# Fitting a nanobody to the helix and strand edge of IbaG

How does one binder satisfy both a helical surface, where greasy and polar side chains sit together, and a neighbouring strand whose backbone offers hydrogen bonds? This is the problem posed by our site on the acid stress protein IbaG of Escherichia coli. All structures and binding outcomes here are computed rather than measured.

The target: MENNEIQSVLMNALSLQEVHVSGDGSHFQVIAVGELFDGMSRVKKQQTVYGPLMEYIADNRIHAVSIKAYTPAEWARDRKLNGF

The starting nanobody: EVQLVESGGGLVQPGGSLRLSCAASGFTFSDSFMYWVRQAPGKGLEWVATILLEGDFTYYVDSVKGRFTISRDNAKKSLYLQMNSLRAEDTAVYYCARTELIIGDDESTVRYNDYRGQGTLVTVSS

Here is the predicted structure of the unmutated complex.
Amino acid sequence: MENNEIQSVLMNALSLQEVHVSGDGSHFQVIAVGELFDGMSRVKKQQTVYGPLMEYIADNRIHAVSIKAYTPAEWARDRKLNGF
Amino acid sequence: EVQLVESGGGLVQPGGSLRLSCAASGFTFSDSFMYWVRQAPGKGLEWVATILLEGDFTYYVDSVKGRFTISRDNAKKSLYLQMNSLRAEDTAVYYCARTELIIGDDESTVRYNDYRGQGTLVTVSS
């Protein structure tokens, strides 16, 4: 599965401001930035991002995926630490 | 060792209902995303439904939305799939499966794994 396909799935399923995907075609890292995360616990933010991806994880199109989920305010503080 | 045992399959007419069960052992059930996949004769695996840790987030493939309901009982270490309004295209072996979740400080990881049961056959036929 390609990085831009994962980005499209997430952008189509969720109201996100930014999605950053890196990976090698089977192991992926996702940074999701969205106002929808405001008021959610850290675990709930991450679960929300996994939901649209579970179809691809279940059939091994995604072998592993790591998620970081931020509100835009959180991302504004932390983006430099993630190399942005 | 991880064990998942599916049950509840059988022969049913179109429009009928079945309830599948999955008994889990060998892992912390309440910390796992649980899901159902199915394999129709001569086809690959198709993801059907996922339920998250607390049971209040559920996801379905479009072809089963409104007909199937995934649920879990963390105290009984059990996963369920209520199947209503069954159609011939629902004929498949149904497998219970889990996803390994690793939670870090600001990041979590989900991995594919092949821990699934032996399956239970659902046949929908006139």

Numbering runs sequentially along each chain and follows no antibody scheme. Each variant is built on, and compared with, the best design so far, our working design.

## CDR3 and CDR2 around the target's tyrosine

We begin in CDR3 with R111H, which is predicted to be neutral. The arginine rests against target A64, whereas histidine meets target Y50 and pairs its backbone with V65. The pose shifts and hydrogen bonds to target R42 and S66 disappear, so gains may offset losses. We keep arginine.

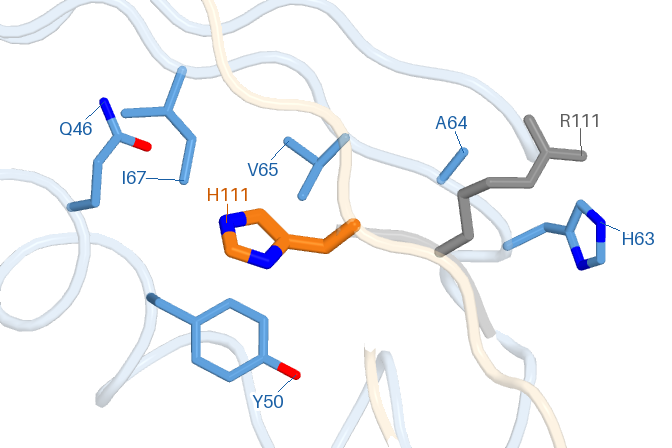
R111H near target Y50, A64 and V65, with the old side chain gray, the new one orange and the target's residues blue. Dashes in these pictures mark polar contacts in a single prediction; the text follows the consensus of the predictions, so the two can differ.

Next, T50Y with G104E reduces predicted binding. In CDR2, the new tyrosine extends beyond the threonine's partner, target M54, to Y50, G51 and the Q47 backbone. In CDR3, glutamate loses the glycine's backbone hydrogen bond to target R42. Either mutation could be responsible, and neither stays.

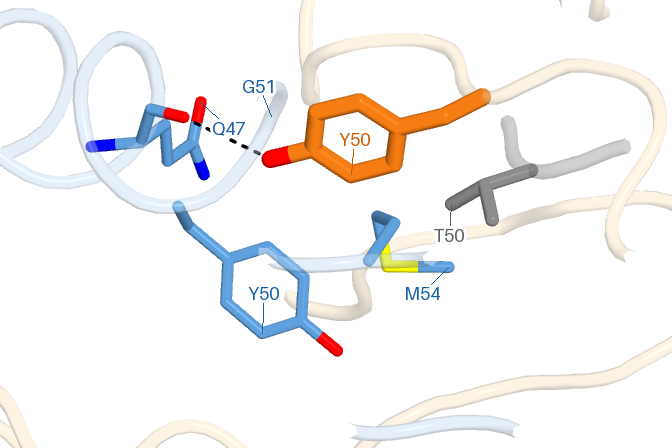
T50Y among target Q47, Y50, G51 and M54.

The CDR3 pair E107P and Y112N is predicted to be deleterious. Proline gives up the glutamate's hydrogen bond to target S66, while asparagine only grazes N60, where tyrosine lay against target A58, N60 and H63. The pose shifts, perhaps because both footholds loosen together, and we discard the variant.

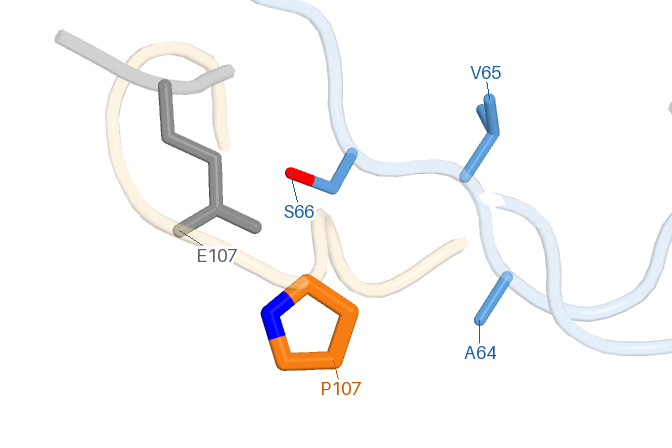
E107P beside target A64, V65 and S66, with the old binder overlaid on the new pose.

## The periphery of CDR3

T99I slightly improves predicted binding. Threonine hardly reaches target M54 and I57, but isoleucine settles against I57, plausibly a better match for this nonpolar patch of helix. It enters the working design.

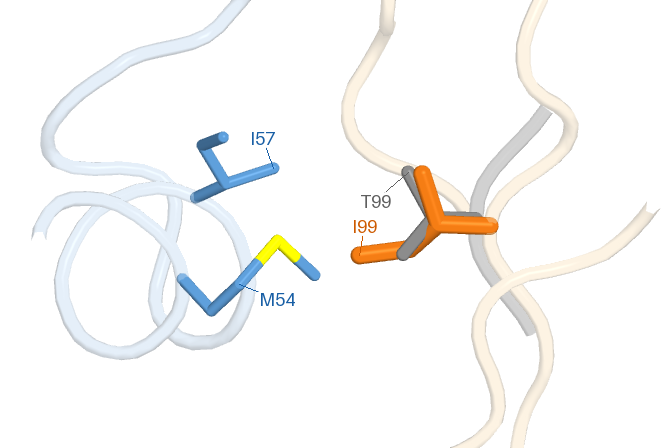
T99I next to target M54 and I57.

D106V leaves predicted binding unchanged. The aspartate skims several target residues, including R42 and K68; valine leans on K68, while binder D56 loses a salt bridge to target K44. The exchange appears even, and aspartate stays.

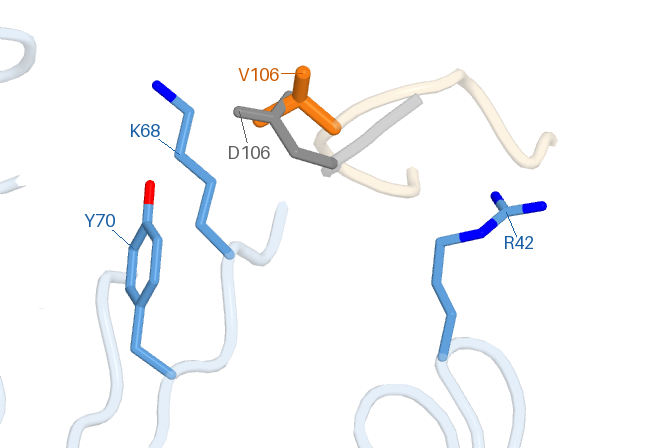
D106V with target R42, K68 and Y70.

For G104W, the prediction is neutral. Glycine brushes target R42, and tryptophan finds no lasting partner, so its large ring apparently adds little to the interface. We keep glycine.

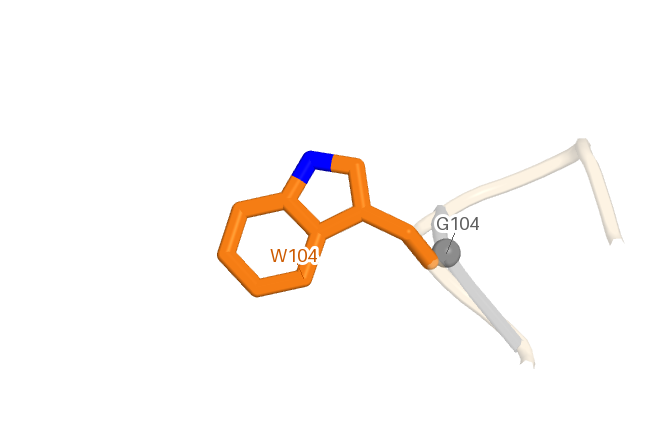
G104W, with no target residue close enough to draw.

## The target's loop and strand edge

Combining E54D with Y112N improves predicted binding. In CDR2, aspartate just reaches target Q47, where glutamate had no stable contact. Asparagine keeps the backbone pairing with target H63 and replaces the tyrosine's packing with hydrogen bonding to the I57 backbone, while binder D114 gains a hydrogen bond to target N60. A small amide may suit the backbone groups exposed where a helix ends. Both mutations go forward, though neither is isolated, and Y112N fares differently here than alongside E107P.

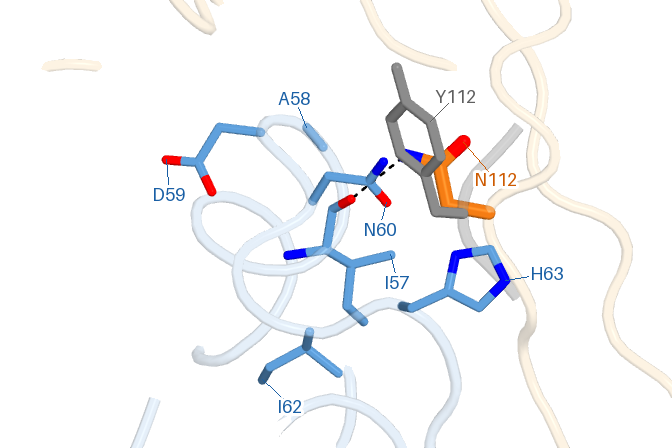
Y112N among target I57, A58, N60 and H63.

E107Q is predicted to be neutral. Glutamate lies against target S66 and K68, and glutamine retains K68, suggesting that the negative charge matters little even beside a lysine. The working design keeps glutamate.

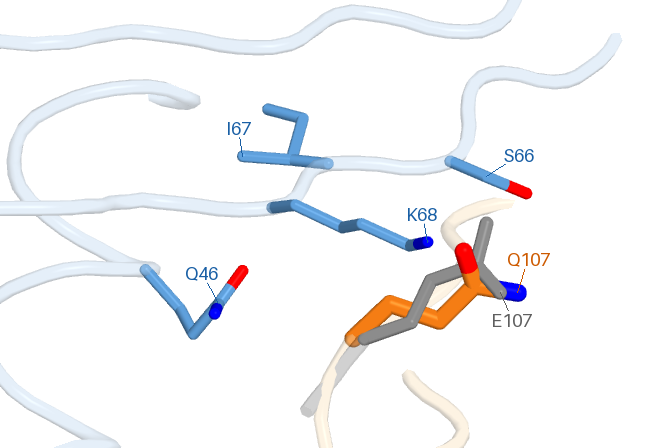
E107Q beside target S66 and K68.

## Along the helical face

With L101F and D105P together, predicted binding is greatly improved. Leucine touches target Y50, and the broader phenylalanine covers Q46 as well. Proline gives up a backbone hydrogen bond to target R42, but binder I103 now rests on that arginine. Better coverage and a stiffer CDR3 are both plausible explanations, and we carry the pair forward without dividing the credit.

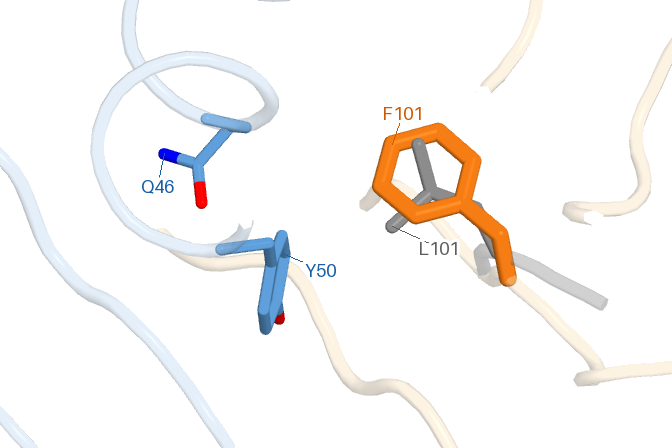
L101F against target Q46 and Y50.

In CDR2, F57S leaves predicted binding about the same. Phenylalanine spans target K44, Q47 and T48, whereas serine scarcely reaches K44. The contacts do not explain why this loss is tolerated. Phenylalanine remains.

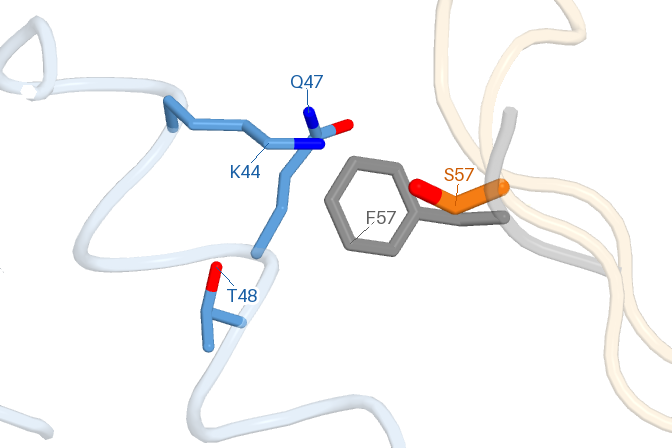
F57S facing target K44, Q47 and T48.

I99M is predicted to be slightly beneficial. Where isoleucine meets only target I57, methionine also reaches M54 and A58, probably helped by its length and flexibility. We adopt it.

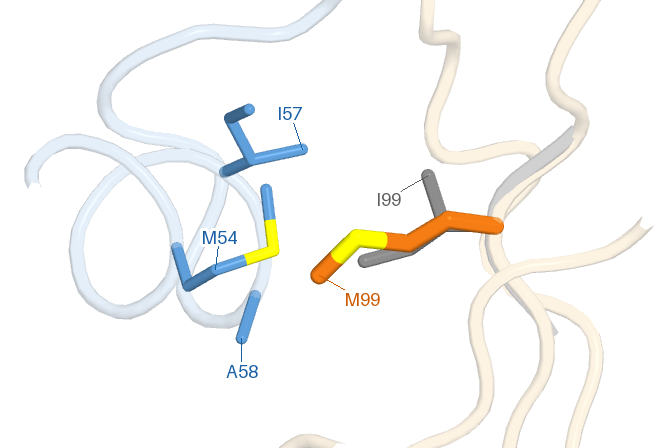
I99M beside target M54, I57 and A58.

## Between helix and strand

The triple mutation M99I, D106G and V110A gives a slight improvement in predicted binding. Isoleucine withdraws to target I57 alone, and glycine, like the aspartate before it, only skims the strand. Alanine loses the valine's contact with target I57 but preserves the backbone hydrogen bonds to Y50 and V65. Less packing does not explain a gain, although the loop might sit more comfortably. All three enter the working design.

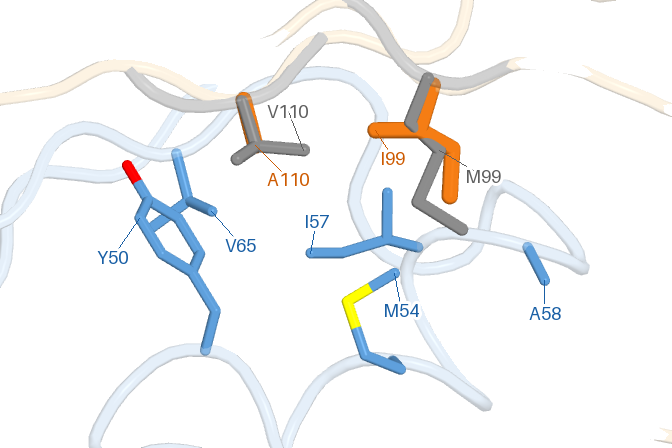
V110A and M99I with target Y50, M54, I57, A58 and V65.

S108H with N112Q is predicted to be strongly deleterious. Serine hydrogen-bonds to target Q46 and Y50 and pairs its backbone with I67; histidine instead sits by A64 and V65 in a shifted pose. Glutamine still touches target H63 but loses the asparagine's hydrogen bonds to I57, A58 and H63. Both replacements may be too large for these polar networks, and we keep neither.

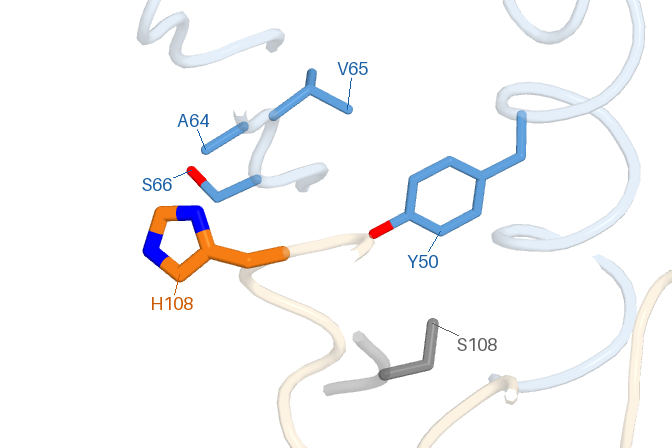
S108H near target Y50, A64 and V65, with the old binder overlaid on the new pose.

Pairing P105G with A110I sharply reduces predicted binding. Glycine, like proline, merely brushes target R42, but neighbouring binder G104 loses its hydrogen bond there. Isoleucine adds packing against target I57, A64 and V65, while binder N112 and D114 lose hydrogen bonds. A looser loop or crowding could be at fault, and the pair is dropped.

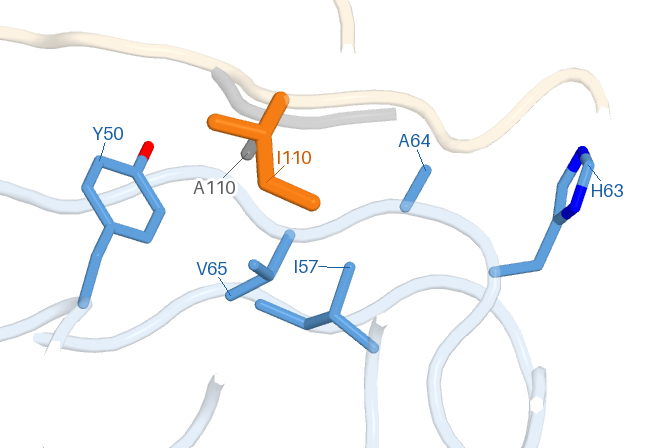
A110I among target Y50, I57, A64 and V65.

S108F on its own is predicted to be highly deleterious. The backbone hydrogen bonds survive, but the serine hydroxyl's bonds to target Q46 and Y50 are gone. The ring lies against target R42, V43 and Q46, apparently displacing binder F101 and I103 from those residues. Serine stays.

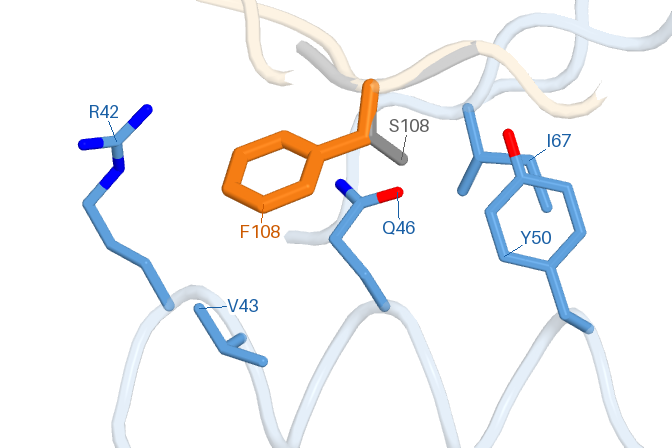
S108F beside target R42, V43, Q46 and Y50.

## CDR2 on the helical flank

When F57L accompanies I99V, predicted binding is reduced. Leucine retains target Q47 but loses K44 and T48, while valine touches target M54 as well as I57. Since serine is tolerated at binder position 57, lost ring contacts alone are an unconvincing explanation. The cause is unresolved, and we take neither mutation.

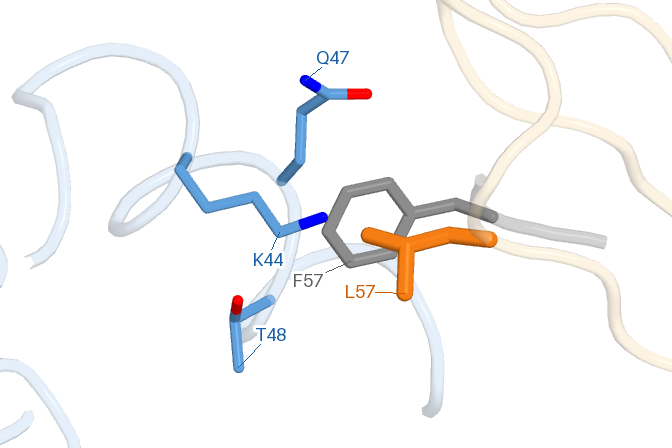
F57L near target K44, Q47 and T48.

F57Y is predicted to be neutral. Tyrosine keeps the ring against target K44 and Q47 and hydrogen-bonds to T48, while binder D114 loses its bond to target N60. The new bond may simply replace one with water. We retain phenylalanine.

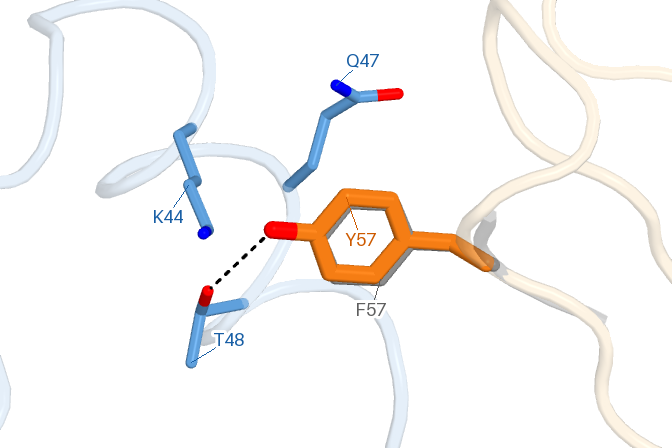
F57Y alongside target K44, Q47 and T48.

## CDR3 where the target's loop meets the strand

A110F greatly reduces predicted binding. The ring reaches beyond target Y50 to I57 and the stretch from I62 to V65, but the alanine's backbone hydrogen bonds to Y50 and V65 vanish. Its bulk probably pries CDR3 from the strand, and alanine stays.

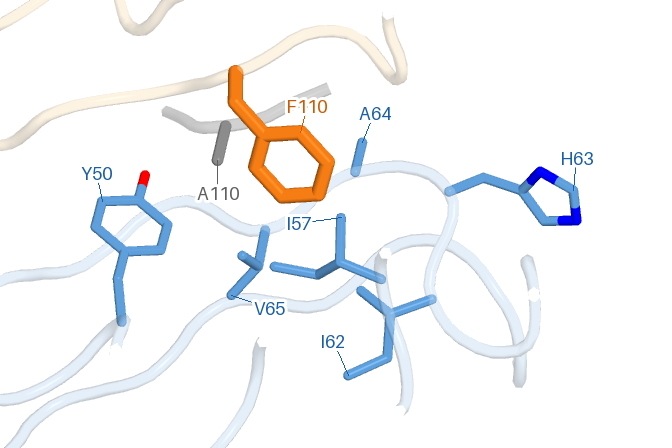
A110F among target Y50, I57, I62 and V65.

For N112L, the predicted effect is strongly deleterious. Leucine contacts target I57, N60 and H63 and keeps the backbone pairing with H63, but cannot reproduce the amide's hydrogen bonds to the I57 and A58 backbone. Because the side chains are similar in size, lost polarity is the likely cause. We keep asparagine.

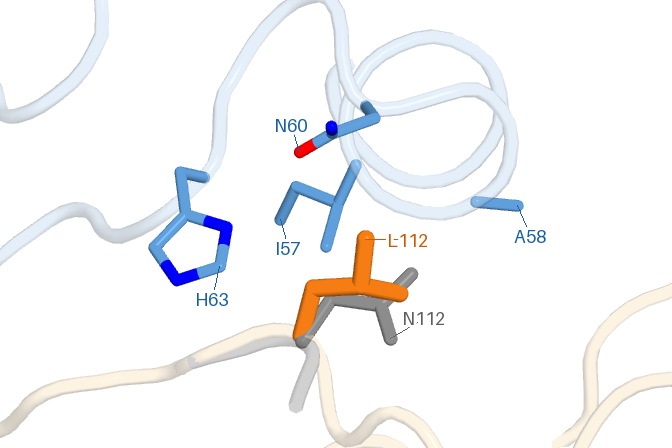
N112L beside target I57, A58, N60 and H63.

## The whole interface

The best design overall carries E54D, T99I, L101F, D105P, D106G, V110A and Y112N, and its predicted binding is greatly improved over the start, with a confidently modelled interface.

Its sequence: EVQLVESGGGLVQPGGSLRLSCAASGFTFSDSFMYWVRQAPGKGLEWVATILLDGDFTYYVDSVKGRFTISRDNAKKSLYLQMNSLRAEDTAVYYCARIEFIIGPGESTARNNDYRGQGTLVTVSS

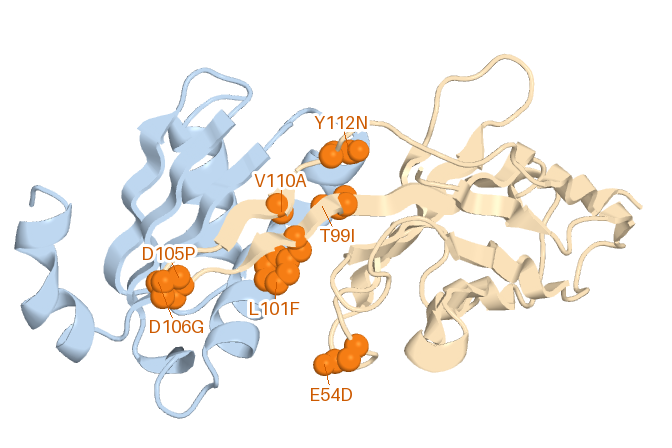
The final complex, with the target pale blue, the binder pale orange and side chains that differ from the start as orange spheres.

So what does IbaG want from a binder? The predictions favor a CDR3 whose backbone pairs with target I67, V65 and H63, using compact residues: serine at binder position 108, alanine at 110 (where valine is also workable) and asparagine at 112. On the helical face they favor isoleucine or methionine at binder position 99, and phenylalanine at 101 together with proline at 105. Binder positions 57, 106 and 107 are more forgiving.

Above all, the predictions favor avoiding bulky rings at binder positions 108 and 110, and keeping the amide at 112 in preference to leucine. At those positions, extra nonpolar contact does not appear to repay the hydrogen bonds it costs.